The target is a bacterial plasmid stabilisation system protein.

Target sequence: MYQIRILDEATNELSRLDKTVAKQIAKRITWLAENFDNIRPEPLSANLAGFYKLRVGDYRVVYEVFDTERCLIIHKIGHRREVYR

Starting antibody Fv, with heavy (HC) and light (LC) chains each numbered sequentially: VH: QVQLVQSGAEVKKPGSSVKVSCKASGYDFSDYQLSWVRQAPGQGLEWMGRIIVFLGRANYAQKFQGRVTITADKSTSTAYMELSSLRSEDTAVYYCARPSDEKGARYGLAYWGQGTTVTVSS VL: QSVLTQPPSASGTPGQRVTISCSGSSSKSFIEGANWYQQLPGTAPKLLIYDYNNRARGVPDRFSGSKSGTSASLAISGLQSEDEADYYCAAPIVFSINTVFGGGIKLTVL

The predicted pose of the binder on its target:
């Protein structure tokens, strides 16, 4: 099971979302940590090693993976139209 | 060829700010993170922070949190490091550096700028 | 906070094997790997070793790296005069999103 750290900027982004959406995203992040060994994470960009995205409806969770320490660092949370700008 | 070219030397007074630029070429600027490392005269290397250019997000060493701002301009392939509230202890050579392309080397800094000397004196 | 400690200096003679050590202050030191840098006077650092035992591109095979517990080592076999330089270890620190460098060690070739 991976540990989660949500960075301050991502925490602020989550806090600004509609409460129902924020709850869905938080639940999906917990699911990600519990199931990370059994999934193939989707890379954020072909050449940006170690960075991945998790899709939650129209929203994206951008995270960094540290396999040896078994840690997921949440960098950015946002709507798919805004999160990569 | 990957190249990182930094702005020229600076002389600053205590309490002021400095902004160092790092222009990248020879690779897709948005595909890599970029780190800033400094070295005071006769001292070792000190990591200051990094920017994840694709996201426009920076992370900073705790020592510099609140004084350093690292940014990037994708349209000019240029990163910036701004250090505020300068003190004489901030006199150093400031480097930008990019990780290796090698699998498993994402924190190994393979490409370095030439360095920018910043002198803080009264 | 993690600290990487290196002796301030080391020396050797041409042809000798020299081992340079780097000690971490915690059990989490080097968990995500160890990197080694060479710095010649007046120049930017050069990556030698990444992920504790992989040579960077163009680095001679007389340079090798290893890890044991909370320590990392750089070995230079067949020591040459051009190996006279400063050497730094480095490691990523996950939860602080930081890279830490050792204090550096000056290697003199006698």
């Amino acid at each position: 099971m991976y540990q989660i750290r949500i960075l301050d900027e991502a925490t602020n982004e989550l806090s600004r979302l509609d409460k129902t959406v924020a709850k869905q995203i938080a639940k999906r992040i917990t699911w990600l940590a519990e199931n990370f060994d059994n999934i193939r994470p989707e890379p954020l960009s072909a050449n940006l090693a170690g960075f991945y995205k998790l899709r939650v409806g129209d929203y994206r969770v951008v995270y960094e993976v540290f396999d040896t320490e078994r840690c997921l660092i949440i960098h950015k949370i946002g709507h798919r139209r805004e999160v990569y700008r | 060829q990957v190249q990182l070219v930094q702005s020229g030397a600076e002389v600053k007074k205590p309490g002021s700010s400095v902004k160092v630029s790092c222009k990248a070429s020879g690779y897709d600027f948005s595909d890599y993170q970029l780190s800033w490392v400094r070295q005071a005269p006769g001292q070792g290397l000190e990591w200051m922070g990094r920017i994840i250019v694709f996201l426009g997000r920076a992370n900073y060493a705790q020592k510099f949190q609140g004084r350093v701002t690292i940014t990037a301009d994708k349209s000019t392939s240029t990163a910036y490091m701004e250090l505020s509230s300068l003190r004489s202890e901030d006199t150093a050579v400031y480097y930008c550096a990019r990780p290796s392309d090698e699998k498993g080397a994402r924190y190994g800094l393979a490409y370095w700028g030439q360095g920018t000397t910043v002198t803080v004196s009264s | 906070q993690s600290v990487l400690t290196q002796p301030p200096s080391a020396s050797g003679t041409p042809g000798q094997r020299v081992t340079i050590s780097c000690s971490g202050s915690s059990s989490k030191s080097f968990i995500e790997g160890a990197n080694w840098y060479q710095q010649l006077p007046g120049t930017a650092p050069k990556l030698l070793i990444y992920d504790y035992n992989n040579r960077a591109r163009g680095v001679p095979d007389r340079f090798s790296g290893s890890k044991s517990g909370t320590s990392a080592s750089l070995a230079i076999s067949g020591l040459q005069s051009e190996d006279e330089a400063d050497y730094y270890c480095a490691a990523p620190i996950v939860f602080s999103i930081n890279t830490v460098f050792g204090g550096g060690i000056k290697l003199t070739v006698l």

Every structure and outcome here reflects a computational prediction, not a laboratory measurement.

## Candidate 1

HC Arg57→Leu replaces a CDR-H2 residue that forms a salt bridge with target Glu13, hydrogen-bonds to the His75 backbone, and rests against Glu9 and the like-charged Lys76. Predicted affinity decreases, so the starting antibody remains the working design.

Leucine touches only target His75, and HC Leu55 and HC Arg106 each lose a hydrogen bond. A shorter, nonpolar side chain probably cannot replace arginine's polar network.

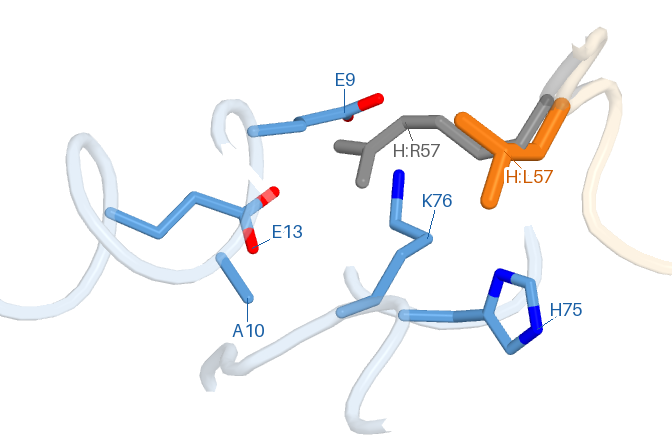
HC Arg57→Leu, with the old side chain gray, the new one orange, and target residues including Glu13 and His75 blue. Each close-up shows one of several predicted models, with close polar atoms joined by dashes; some don't hold up in repeat predictions, and the text doesn't count them.

## Candidate 2

This candidate combines HC Leu55→His, Arg57→Lys and Tyr107→Phe. Near the HC Arg57 network, HC Leu55 contacts target Leu44 and Val62 and makes a backbone hydrogen bond to Lys76. HC Tyr107 hydrogen-bonds to target Glu64 and touches Phe66. The predicted effect is strongly negative.

Histidine meets target Val62 and Lys76 without the hydrogen bond, lysine pairs with Glu9 instead of Glu13, and phenylalanine keeps only Phe66. The lost polar bonds may add up, but no single mutation can be blamed.

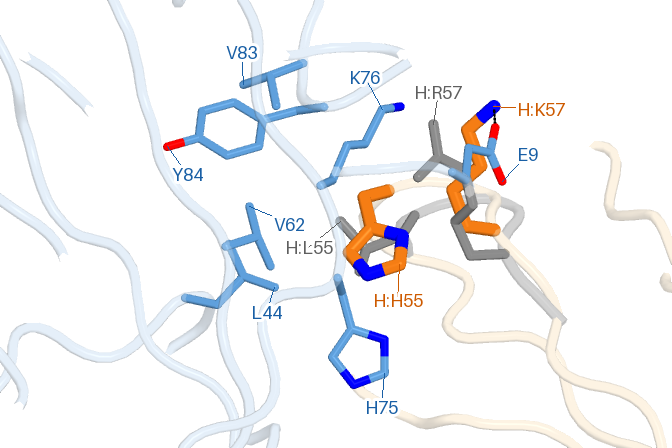
HC Leu55→His and Arg57→Lys near target Glu9, Val62 and Lys76.

## Candidate 3

HC Arg57→Gly removes the side chain paired with target Glu13, while LC Ile31→Tyr changes a CDR-L1 contact with target Thr68 and Glu69. The pair underperforms the working design in silico.

Tyrosine keeps both neighbors, whereas glycine only grazes target Glu9 and HC Leu55 loses its hydrogen bond. The missing arginine is the likelier cause, though it is not isolated here.

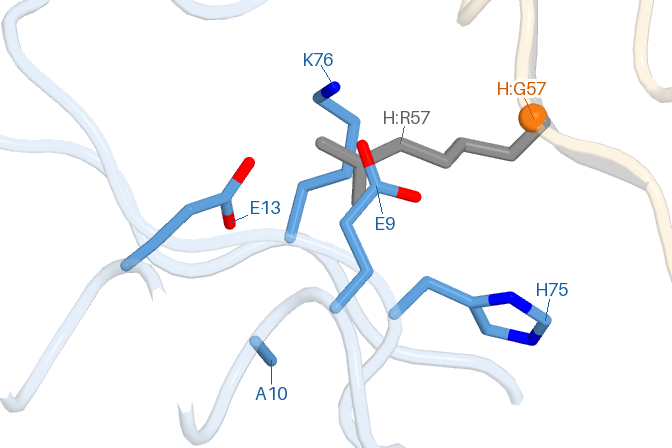
HC Arg57→Gly beside target Glu9, Glu13 and His75.

## Candidate 4

HC Leu55→Asp alters the contact with target Leu44 and Val62. It comes with LC Phe95→Gln in CDR-L3, where the ring touches target Cys71 and the backbone bonds to Arg5. Predicted affinity decreases sharply.

Both backbone hydrogen bonds survive, but those nonpolar contacts vanish, leaving aspartate against target Lys76. Placing a charge beside a hydrophobic patch is plausibly costly.

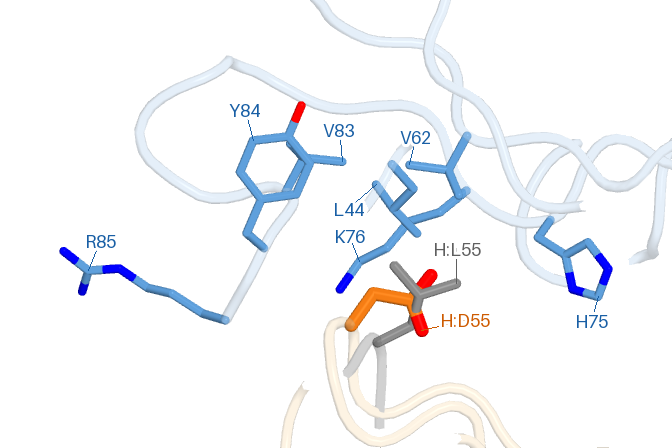
HC Leu55→Asp with target Leu44, Val62 and Lys76.

## Candidate 5

HC Arg57→Glu reverses the charge facing target Glu9, Glu13 and Lys76. The predicted effect is negative.

Glutamate hydrogen-bonds to target His75, but the salt bridge is gone, as is the hydrogen bond from HC Leu55. Pairing with the target's acids appears to matter more than relieving repulsion from its lysine.

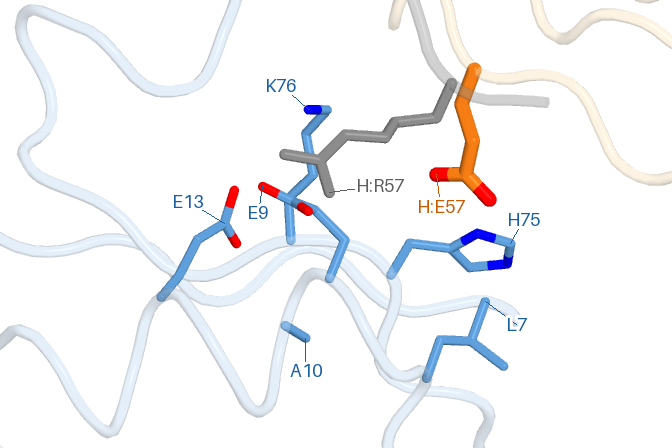
HC Arg57→Glu among target Glu9, Glu13, His75 and Lys76.

## Candidate 6

HC Leu55→Pro puts a rigid ring where leucine meets target Leu44 and Val62. This candidate underperforms in silico.

Proline touches target Val62, Lys76 and Tyr84 and retains the backbone hydrogen bond. Its compact shape or constrained backbone may suit the site less well than a branched side chain does.

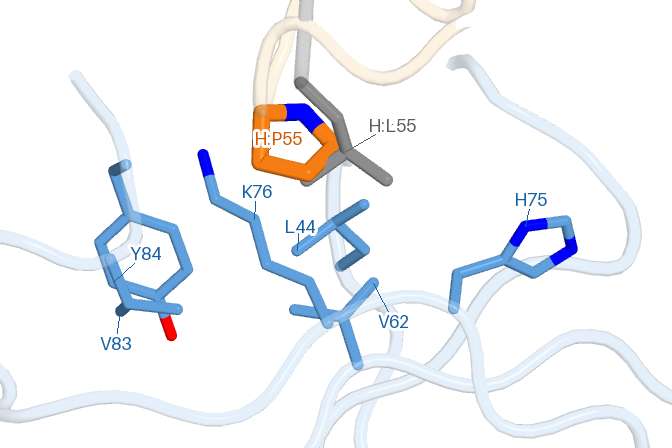
HC Leu55→Pro near target Val62, Lys76 and Tyr84.

## Candidate 7

HC Leu55→Trp brings a much larger side chain to the same contact with target Leu44 and Val62. A large decrease in predicted affinity follows.

Tryptophan additionally reaches target Phe51, His75 and Tyr84, but loses the hydrogen bond to Lys76. HC Ile52 and HC Arg106 also give up interactions, suggesting that the bulk disturbs the surrounding fit.

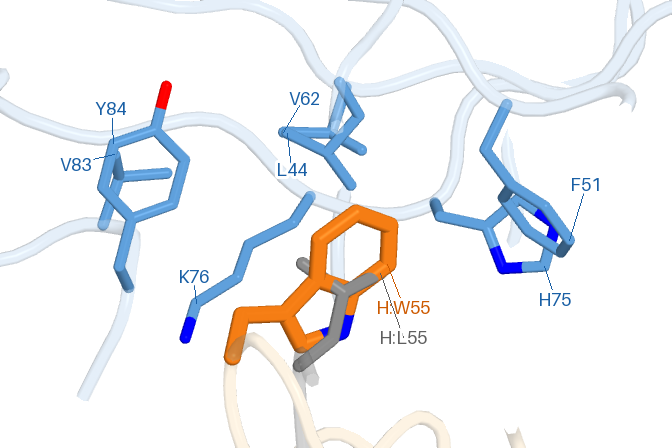
HC Leu55→Trp amid target Leu44, Phe51, Val62 and Tyr84.

## Candidate 8

HC Leu55→Lys swaps the nonpolar partner of target Leu44 and Val62 for a positive charge. In silico, it underperforms by a wide margin.

The lysine cannot be placed reliably, so contacts offer no explanation. A charge near hydrophobic residues and target Lys76 may simply be unfavorable.

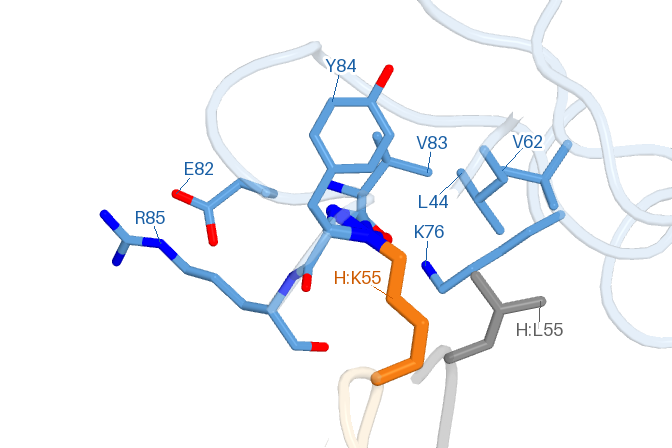
HC Leu55→Lys with target Leu44, Val62 and Lys76.

## Candidate 9

HC Gln33→Val changes a CDR-H1 residue that only brushes target Leu48 and Phe51, and LC Phe95→Ser removes the ring lying on target Cys71. Predicted affinity increases greatly, and both mutations enter the working design.

Valine settles against target Phe51, and serine keeps the backbone bond to Arg5. HC Arg106 gains a salt bridge with target Glu64, while LC Glu32 no longer rests on target Thr68. Better hydrophobic packing is a plausible reason, although neither mutation is tested alone.

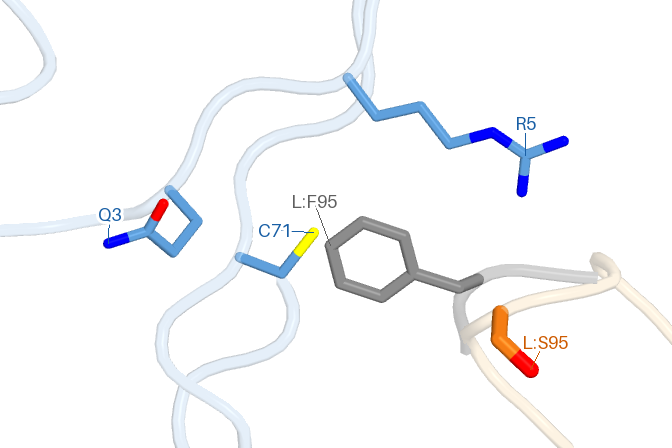
LC Phe95→Ser beside target Gln3, Arg5 and Cys71.

## Candidate 10

HC Phe54→Ile, HC Tyr107→Phe and LC Val94→Phe arrive together. On the target, the first old residue contacts Leu44, Ser45 and Tyr84, the second Phe66, and the third Phe66, Glu69 and Cys71. The predicted effect is positive, and all three are carried forward.

HC Ile54 keeps target Leu44 and Tyr84, HC Phe107 keeps target Phe66, and LC Phe94 extends to target Ile73. HC Arg106 also now lies against target Glu64. Fuller nonpolar coverage may explain the shared gain.

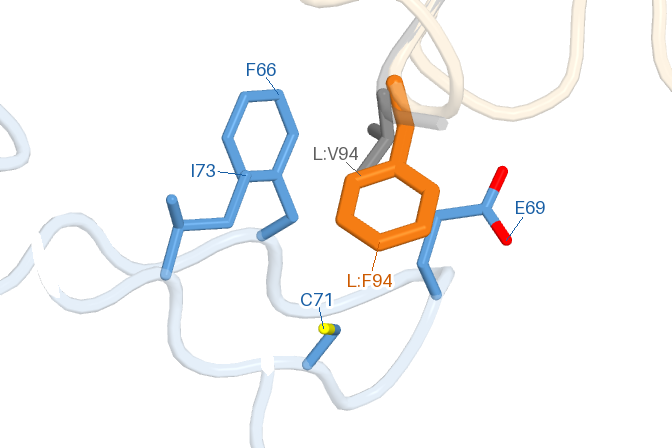
LC Val94→Phe with target Phe66, Glu69, Cys71 and Ile73.

## Candidate 11

LC Glu32→Phe replaces a CDR-L1 acid that touches target Phe66 and Glu69 and hydrogen-bonds to the latter's backbone, despite their like charges. Predicted affinity decreases.

Phenylalanine lies against target Phe66, Thr68 and Glu69 without that bond. The extra packing and reduced repulsion apparently fail to compensate.

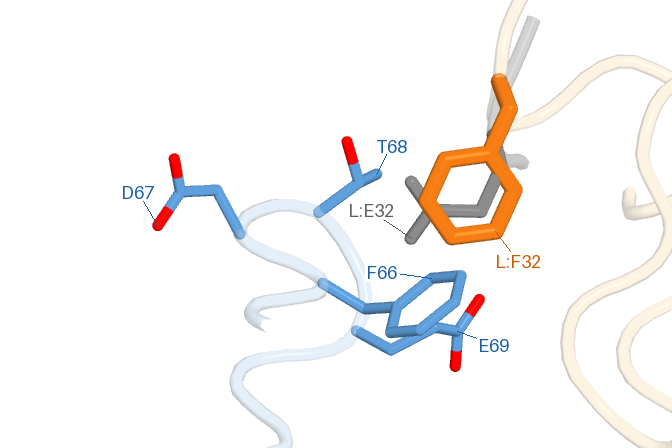
LC Glu32→Phe near target Phe66, Thr68 and Glu69.

## Candidate 12

Both mutations lie in CDR-H2: HC Arg50→Gly at the salt bridge with target Glu64, and HC Ile54→Leu at the contact with target Leu44 and Tyr84. Their predicted effect is strongly negative.

Leucine adds target Leu48 and a backbone bond with Arg85, but glycine makes no lasting contact. The LC gains hydrogen bonds, while HC Asp31 loses its bond to target Ser45 and HC Arg57 its bridge to target Glu9. Removing HC Arg50 probably outweighs the gains, though the mutations are not separated.

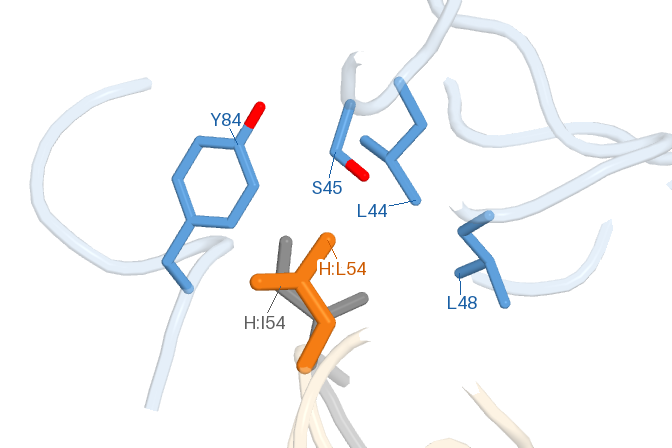
HC Ile54→Leu beside target Leu44, Leu48 and Tyr84.

## Candidate 13

HC Leu55→Ile moves the branch point of a side chain that now touches target Leu44, Val62 and Lys76. This candidate outperforms in silico and becomes the working design.

Isoleucine retains target Val62, Lys76 and the backbone hydrogen bond, but leaves Leu44. The contacts alone do not explain the gain; branching nearer the backbone might steady the loop.

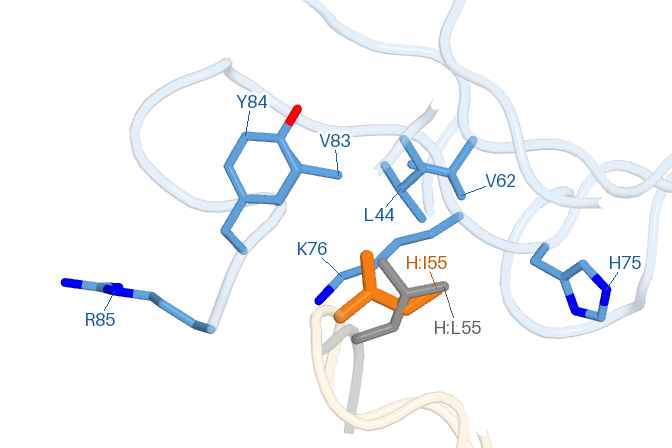
HC Leu55→Ile with target Leu44, Val62 and Lys76.

## Candidate 14

HC Asp31→Asn neutralizes a CDR-H1 residue that hydrogen-bonds to target Ser45 and Asn47. Predicted affinity is essentially unchanged, and the working design keeps aspartate.

Asparagine bonds only to target Ser45, which suggests that the charge and the Asn47 contact contribute little overall.

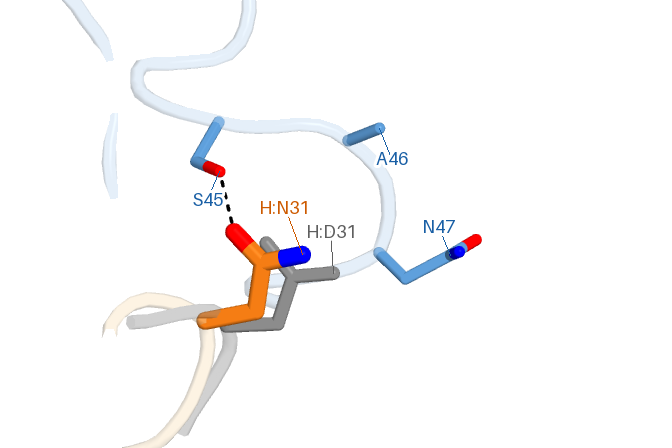
HC Asp31→Asn next to target Ser45, Ala46 and Asn47.

## Candidate 15

HC Arg57→Lys is combined with HC Arg106→Leu and LC Phe94→Val. HC Arg57 now bridges to target Glu9 and Glu13. HC Arg106, in CDR-H3, pairs with target Glu64, bonds to the Val65 backbone and touches Ala49 and Gly50. LC Phe94 covers target Phe66, Glu69, Cys71 and Ile73. Predicted affinity decreases steeply.

On the target, lysine keeps only Glu9, leucine keeps only Ala49, and valine falls short of Ile73. LC Ile97 also loses target Arg5 and Ile73. These losses probably act together.

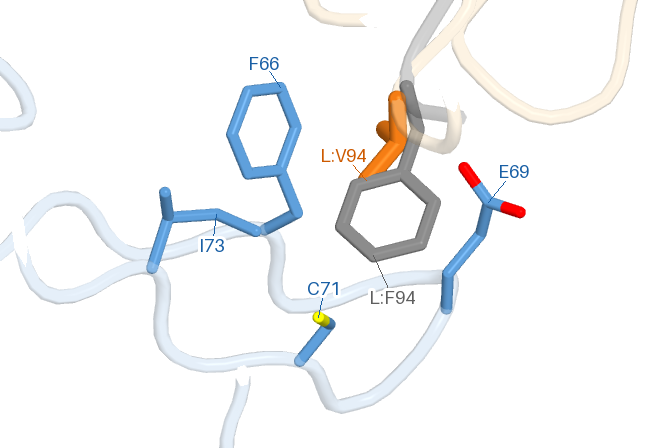
LC Phe94→Val with target Phe66, Glu69, Cys71 and Ile73.

## The final design

Candidate 13 is the best overall, with predicted affinity far above the start and a confidently modelled interface. It carries HC Gln33→Val, Phe54→Ile, Leu55→Ile and Tyr107→Phe, plus LC Val94→Phe and Phe95→Ser.

Final sequence: VH: QVQLVQSGAEVKKPGSSVKVSCKASGYDFSDYVLSWVRQAPGQGLEWMGRIIVIIGRANYAQKFQGRVTITADKSTSTAYMELSSLRSEDTAVYYCARPSDEKGARFGLAYWGQGTTVTVSS VL: QSVLTQPPSASGTPGQRVTISCSGSSSKSFIEGANWYQQLPGTAPKLLIYDYNNRARGVPDRFSGSKSGTSASLAISGLQSEDEADYYCAAPIFSSINTVFGGGIKLTVL

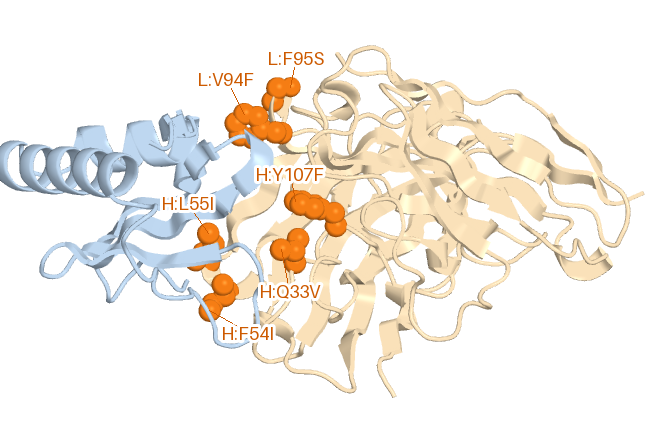
The final complex, with the target pale blue, the binder pale orange and the mutated side chains as orange spheres.

The predictions favor arginines facing the target's acids: HC 57 at Glu9 and Glu13, and HC 50 and 106 at Glu64. Only HC 57 is tested alone. They also favor a hydrogen-bonding side chain at LC 32, while HC 31 accepts aspartate or asparagine.

For nonpolar contacts, they favor a medium, branched side chain at HC 55, preferably isoleucine, against target Val62. Combined mutations support valine at HC 33 against target Phe51, isoleucine at HC 54 against target Leu44 and Tyr84, and phenylalanines at HC 107 and LC 94 around target Phe66. LC 95 bonds through its backbone and can be small.

The changes to avoid, by these predictions, are charge, proline or a bulky ring at HC 55, phenylalanine at LC 32, and replacement of the three arginines.